# Recognition of an AraC Family Regulator by a Small Helix-and-Strand Binder

The binder covers a greasy groove on its target, an AraC family transcriptional regulator from Cytophagales. Strands line one side of the groove and helices the other, with loops at its edges. Oily side chains dominate the floor, while polar groups and exposed backbone lie around the rim. Structures and outcomes alike are computed, taken from a model's own rating of the interface, and nothing here is measured.

Target sequence: MKLLSITDFKDYSFDKKCDVVTIYSNYIMHREFPNGKAYLYHTGSFFIEVLYSSLHRKIQTINAFDDVRMLAPYAETVSLADLNF

Starting binder, the first template: MSIEEILKRLRELGVKAYLDDDGIIKFVLPVKKDDDENDVTVEVYFEDGKLYIRLIPESPNGSKTAEYAEIILLRILMSIGDYDVQEMSYVER

The binder's second helix fills the groove. Its Ile71 meets the target's Met29, Leu71, Tyr74 and Ala75, and its Ile72 and Ile76 reach the target's Leu83. At the rim, Glu67 hydrogen-bonds to the target's His42, while the side chains of Lys33 and Arg75 hydrogen-bond to the target's backbone at Ile28 and Val78. Each round below alters the current template, and every changed residue belongs to the binder.

1. Round 1 makes the change p.Asp36Glu, on strand 3, and is predicted to be neutral; the template stays. Neither acid holds a steady contact with the target. The change keeps the negative charge and adds only a little length, which probably explains why so little happens.

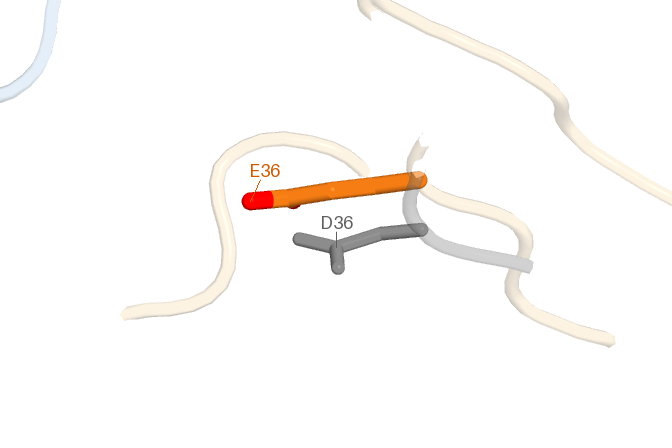
p.Asp36Glu in close-up, with the old side chain gray and the new one orange; no target residue (blue in these views) is close enough to be drawn. The close-ups each come from a single predicted structure, whose polar contacts are dashed; the description keeps to bonds found in a majority of the models.

2. Round 2 makes the change p.Gly14Ala, in the loop after helix 1, and is predicted to weaken binding strongly, so the template stays. Gly14 only grazes the target's Phe85. The altered complex has no reliable modelled placement, leaving no new contacts to compare. Glycine allows backbone shapes that other residues resist, and the loop may depend on that freedom.

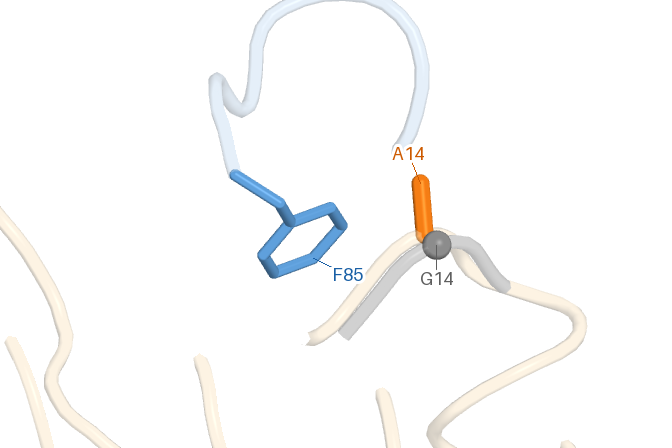
p.Gly14Ala, laid onto the earlier design's pose, beside the target's Phe85.

3. Round 3 makes the change p.Lys33Phe, on strand 2. It is computed to be unfavorable, and the template is kept. Lys33 hydrogen-bonds to the backbone of the target's Ile28; Phe33 rests against Ile28 instead. The likely cost is that bond, which a purely hydrocarbon ring cannot replace.

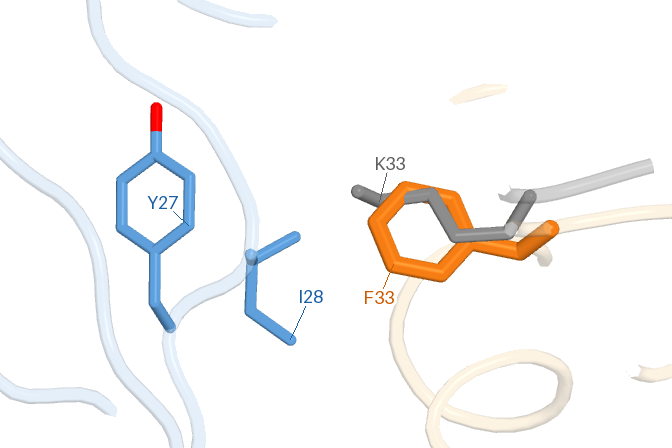
p.Lys33Phe beside the target's Tyr27 and Ile28.

4. Round 4 makes the change p.Tyr90Leu, on strand 5. The predicted effect is positive, and Leu90 enters the template. Tyr90 makes only a marginal approach to the target's Gly44, and Leu90 makes no steady contact at all. The contacts therefore do not explain the gain.

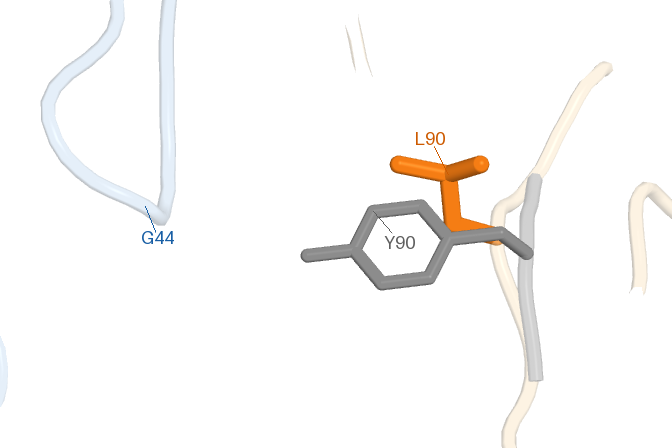
p.Tyr90Leu near the target's Gly44.

5. Round 5 combines p.Lys33Glu/p.Ile71Val/p.Arg75Lys/p.Met78Gln, on strand 2 and helix 2, and is predicted to weaken binding; the template stays. Glu33 has no steady contact, and Lys75 keeps its neighbors but not the hydrogen bond to the backbone of the target's Val78. Val71 still packs in the groove, while Gln78 sits only loosely by the target's Ala72 and Ala75. The two missing hydrogen bonds may account for the loss, though the changes cannot be separated.

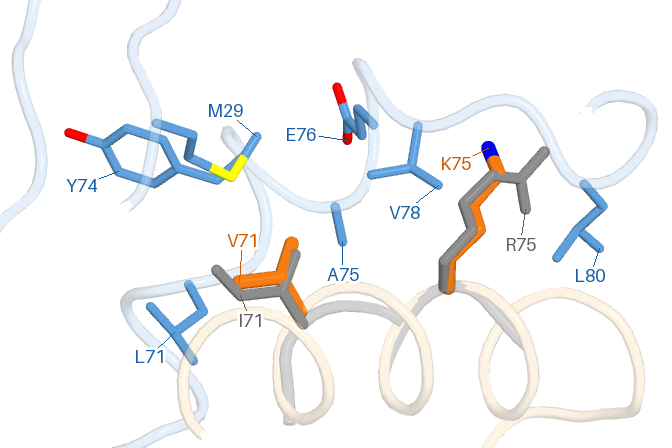
p.Ile71Val and p.Arg75Lys among the target's Met29, Leu71, Tyr74, Ala75, Glu76, Val78 and Leu80.

6. Round 6 combines p.Leu13Lys/p.Gly14Ala/p.Lys32Pro/p.Glu67Gly, and the predicted effect is strongly negative. The template is unchanged. On helix 2, Glu67 hydrogen-bonds to the target's His42, whereas Gly67 has no side chain to do so. Lys33, itself unaltered, also gives up its bond to the backbone of Ile28. At the end of helix 1, Lys13 has no steady contact, and Pro32 on strand 2 has none either. Lost polar contacts are a plausible cause, but p.Gly14Ala is already strongly unfavorable alone in round 2, so the blame stays shared.

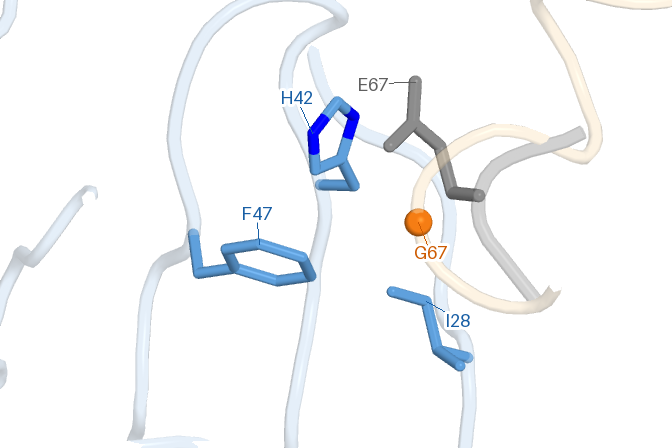
p.Glu67Gly beside the target's Ile28, His42 and Phe47.

7. Round 7 combines p.Lys33Glu/p.Ile72Phe/p.Ile76Val/p.Met88Tyr and is predicted to be strongly deleterious, leaving the template as it was. In the template, Ile72 and Ile76 pack against the target's Leu83, and Met88, on strand 5, covers Val68. The changed complex gives no trustworthy pose. Large rings at 72 and 88 may crowd an oily surface shaped around slimmer chains, but no single change can be blamed.

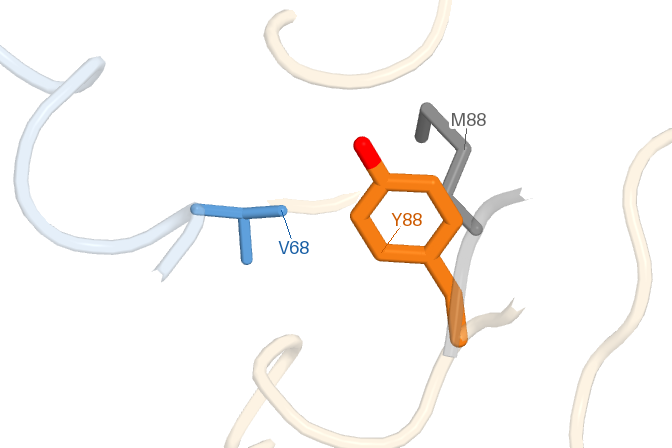
p.Met88Tyr beside the target's Val68.

8. Round 8 pairs p.Glu70Gln/p.Leu74Tyr, both on helix 2, and is predicted to strengthen binding; both join the template. Glu70 only skims the target's Phe47 and Leu71, while Gln70 packs on Phe47 and hydrogen-bonds to His42. Leu74 touches the target's Leu71; Tyr74 spreads over Val68, Arg69, Ala72 and Ala75. Tyrosine's broad ring plausibly covers more surface, though the pair was never split.

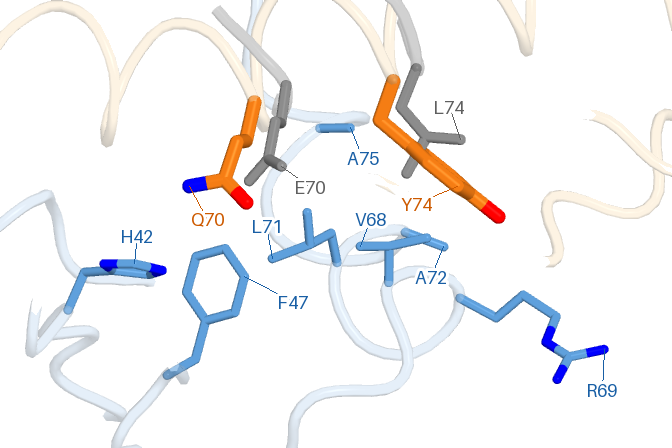
p.Glu70Gln and p.Leu74Tyr among the target's His42, Phe47, Val68, Arg69, Leu71, Ala72 and Ala75.

9. Round 9 makes the change p.Ile71Met, in the middle of helix 2, and is computed to be unfavorable. The template stays. Met71 gives up the target's Ile28 and Leu40, gains Tyr74, and keeps Met29, Leu71 and Ala75. Nearby, Ile72 no longer packs on Val78, nor Tyr74 on Ala75. Methionine's longer, more flexible chain may settle less neatly here.

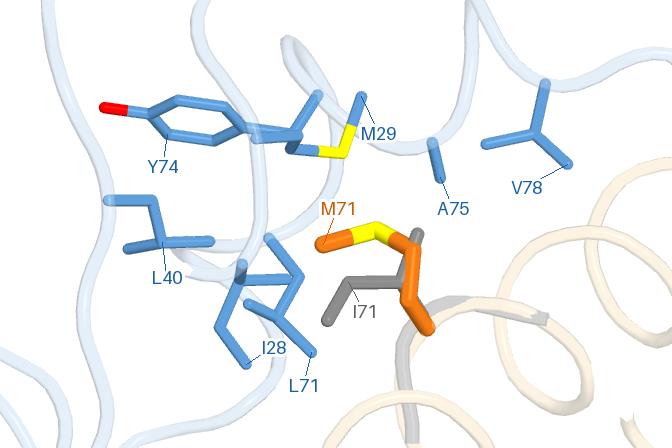
p.Ile71Met among the target's Ile28, Met29, Leu40, Leu71, Tyr74, Ala75 and Val78.

10. Round 10 combines p.Lys64Tyr/p.Glu67Thr/p.Ile76Leu/p.Asp84Trp, and the predicted effect is strongly negative; the template is retained. Glu67 now hydrogen-bonds to the target's Asn26, His42 and the backbone of Gly44, whereas Thr67 only packs nearby. Tyr64 loosens its hold on Asn26, and Leu76 trades the target's Leu83 for Leu80. In the loop, Asp84 forms a salt bridge with the target's Arg69 that uncharged Trp84 cannot make. Lost polar and charged contacts probably matter, in unknown shares.

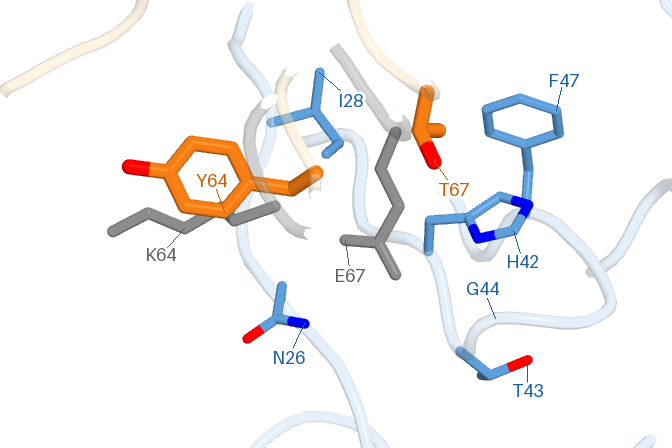
p.Lys64Tyr and p.Glu67Thr among the target's Asn26, Ile28, His42, Thr43, Gly44 and Phe47.

11. Round 11 makes the change p.Leu29Phe, on strand 2. It is predicted to weaken binding strongly, and the template stays. Leu29 packs on the target's Phe85, but Phe29 has no steady contact. The larger, stiffer ring perhaps cannot fit where leucine does.

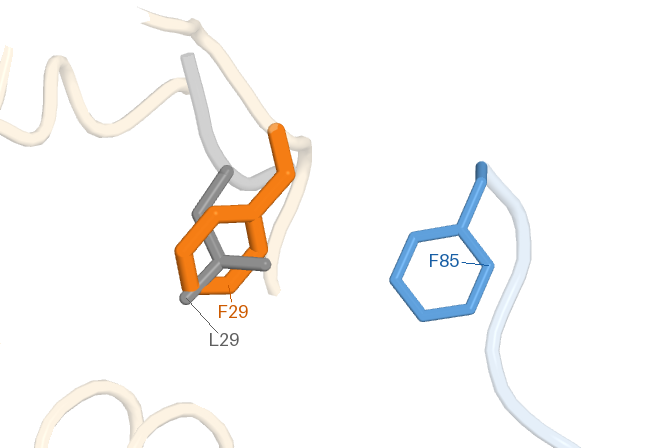
p.Leu29Phe beside the target's Phe85.

12. Round 12 pairs p.Tyr74Trp/p.Met88Leu and is predicted to be strongly deleterious, so neither change is kept. Trp74 touches the same target residues as Tyr74, and Leu88 still covers Val68. The differences lie nearby: Gln70 drops its hydrogen bond to the target's His42, and both Lys33 and Ile71 stop packing on Ile28. Tryptophan's extra bulk may disturb these neighbors, but the pair leaves this open.

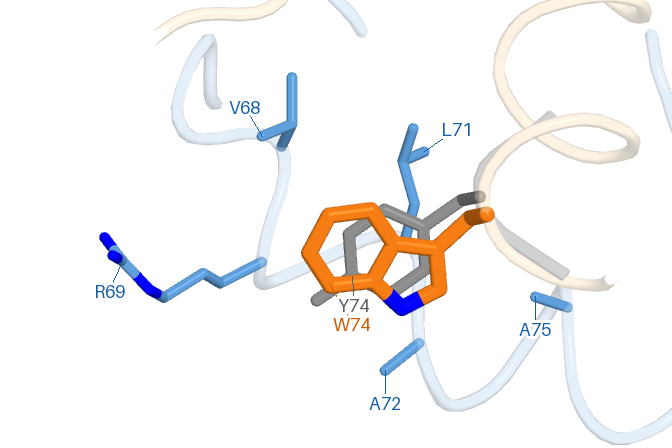
p.Tyr74Trp among the target's Val68, Arg69, Leu71, Ala72 and Ala75.

13. Round 13 pairs p.Gly14Phe/p.Arg75Tyr, and its predicted effect is strongly negative; the template is unchanged. Arg75 packs on the target's Ala75, Val78 and Leu80 and bonds to the backbone of Val78. No dependable pose shows what Tyr75 or Phe14 does instead. Phe14 puts a large side chain where even alanine is unfavorable in round 2, which may contribute.

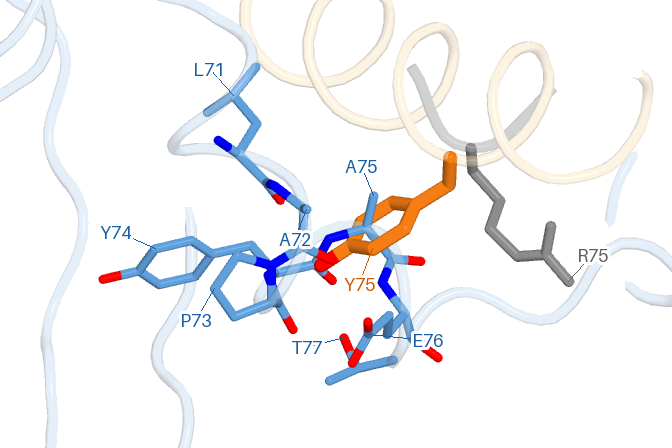
p.Arg75Tyr, laid onto the earlier design's pose, near the target's Leu71, Ala72, Pro73, Tyr74, Ala75, Glu76 and Thr77.

14. Round 14 combines p.Gly62Ala/p.Ile71Val/p.Ile72Leu/p.Glu87Lys and is computed to be favorable; all four enter the template. Val71 leaves the target's Ile28 and Leu40 but gains Tyr74, and Leu72 keeps Val78 and Leu83. Ala62, in a loop, and Lys87, on strand 5, touch nothing steadily, as before. The groove stays filled with compact oily chains, which is consistent with the gain without showing which change supplies it.

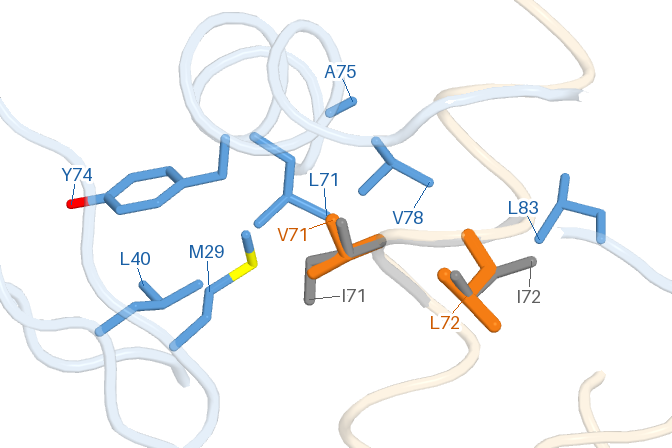
p.Ile71Val and p.Ile72Leu among the target's Met29, Leu40, Leu71, Tyr74, Ala75, Val78 and Leu83.

15. Round 15 pairs p.Lys33Trp/p.Glu67Ala and is predicted to weaken binding; the template stays. Trp33 packs on the target's Tyr27 and Ile28 but lacks the hydrogen bond of Lys33 to Ile28's backbone. Ala67 packs on Ile28 and His42, without any of Glu67's hydrogen bonds. Added oily contact apparently does not repay the lost polar ones.

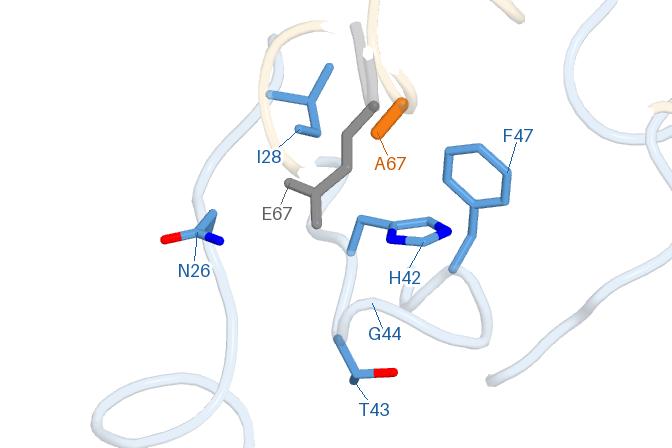
p.Glu67Ala among the target's Asn26, Ile28, His42, Thr43, Gly44 and Phe47.

16. Round 16 makes the change p.Glu67Ala alone, and it too is predicted to be deleterious, leaving the template in place. The hydrogen bonds to the target's Asn26, His42 and the backbone of Gly44 disappear, as does Gln70's bond to His42. Ser63 gains one to Asn26. Alanine's small, nonpolar side chain cannot replace the glutamate's polar contacts, the likeliest reason for the loss.

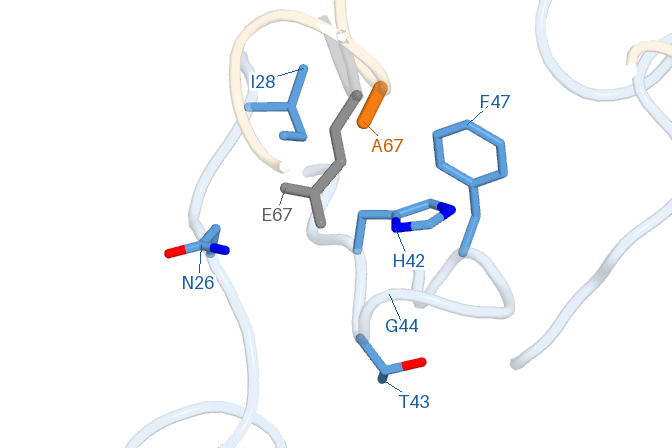
p.Glu67Ala as a single change, among the target's Asn26, Ile28, His42, Thr43, Gly44 and Phe47.

17. Round 17 makes the change p.Val85Leu, in the loop before strand 5, and is computed to be unfavorable. The template holds. Both side chains pack on the target's Val68. Around Leu85, Gln86 gains a backbone-to-backbone hydrogen bond with Val68, but Asp84 loses its salt bridge with Arg69. That lost pairing of opposite charges may outweigh the gain.

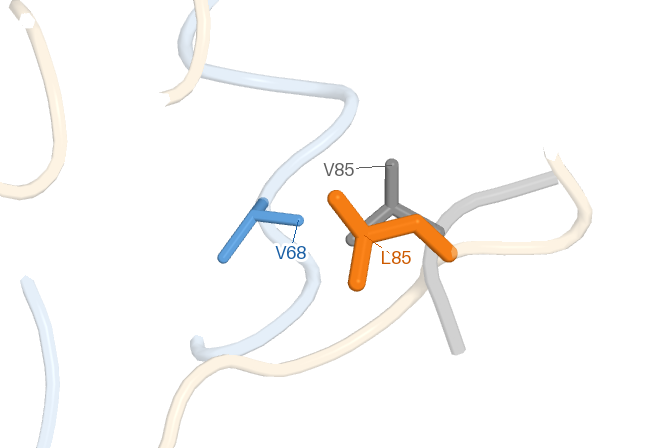
p.Val85Leu beside the target's Val68.

18. Round 18 makes the change p.Leu73Val, on helix 2, and is predicted to strengthen binding; Val73 joins the template. Neither side chain touches the target steadily, and no other contact changes. The interface offers no explanation.

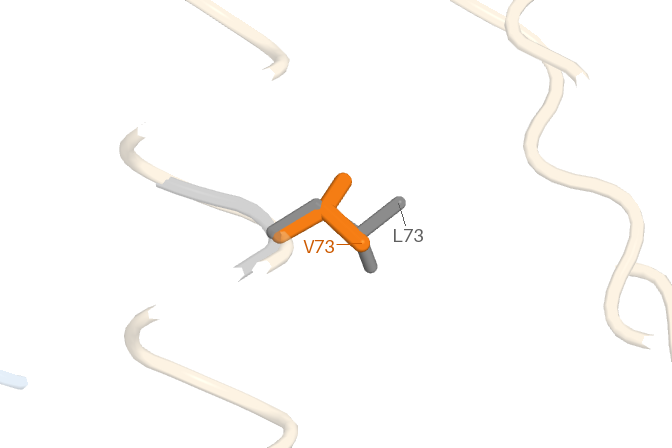
p.Leu73Val in close-up, with no target residue close enough to be drawn.

The template after round 18 is the best design overall, and its binding is predicted to be far stronger than the starting binder's. It carries p.Gly62Ala/p.Glu70Gln/p.Ile71Val/p.Ile72Leu/p.Leu73Val/p.Leu74Tyr/p.Glu87Lys/p.Tyr90Leu.

Final binder: MSIEEILKRLRELGVKAYLDDDGIIKFVLPVKKDDDENDVTVEVYFEDGKLYIRLIPESPNASKTAEYAQVLVYRILMSIGDYDVQKMSLVER

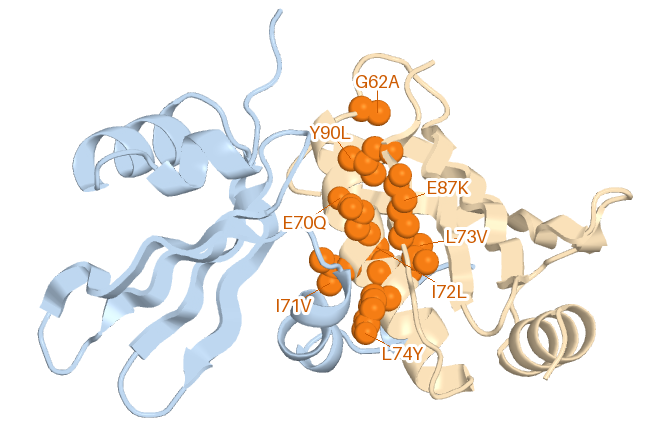
The whole final complex, target pale blue and binder pale orange, with side chains that differ from the start shown as orange spheres.

What does this target want from a binder? The predictions favor a helix that fills the groove with compact oily side chains. Position 71 suits isoleucine or valine better than methionine, although valine appears in both a favorable and an unfavorable group. Leucine or isoleucine serves at 72, and isoleucine is the safer choice at 76, where the alternatives appear only in unfavorable groups. Tyrosine at 74 and glutamine at 70 are favored as a pair.

The rim calls for polar partners. Glutamate at 67 has the clearest support, since alanine is unfavorable even alone. Lysine at 33 is preferred, and its hydrogen bond to the target's backbone is missing from every replacement with a readable pose. Arginine at 75 and aspartate at 84 look worth keeping, on the weaker evidence of grouped changes.

At the edges, the predictions favor leucine at 29, valine at 85 and glycine at 14. Methionine at 88 is best left alone, though it was only ever changed alongside others. The things to avoid are bulk in the loop at 14, an aromatic ring at 29, and trading rim hydrogen bonds for oily contact. The gains at 73 and 90 are a reminder that some predicted improvements arise away from the interface, for reasons its contacts do not reveal.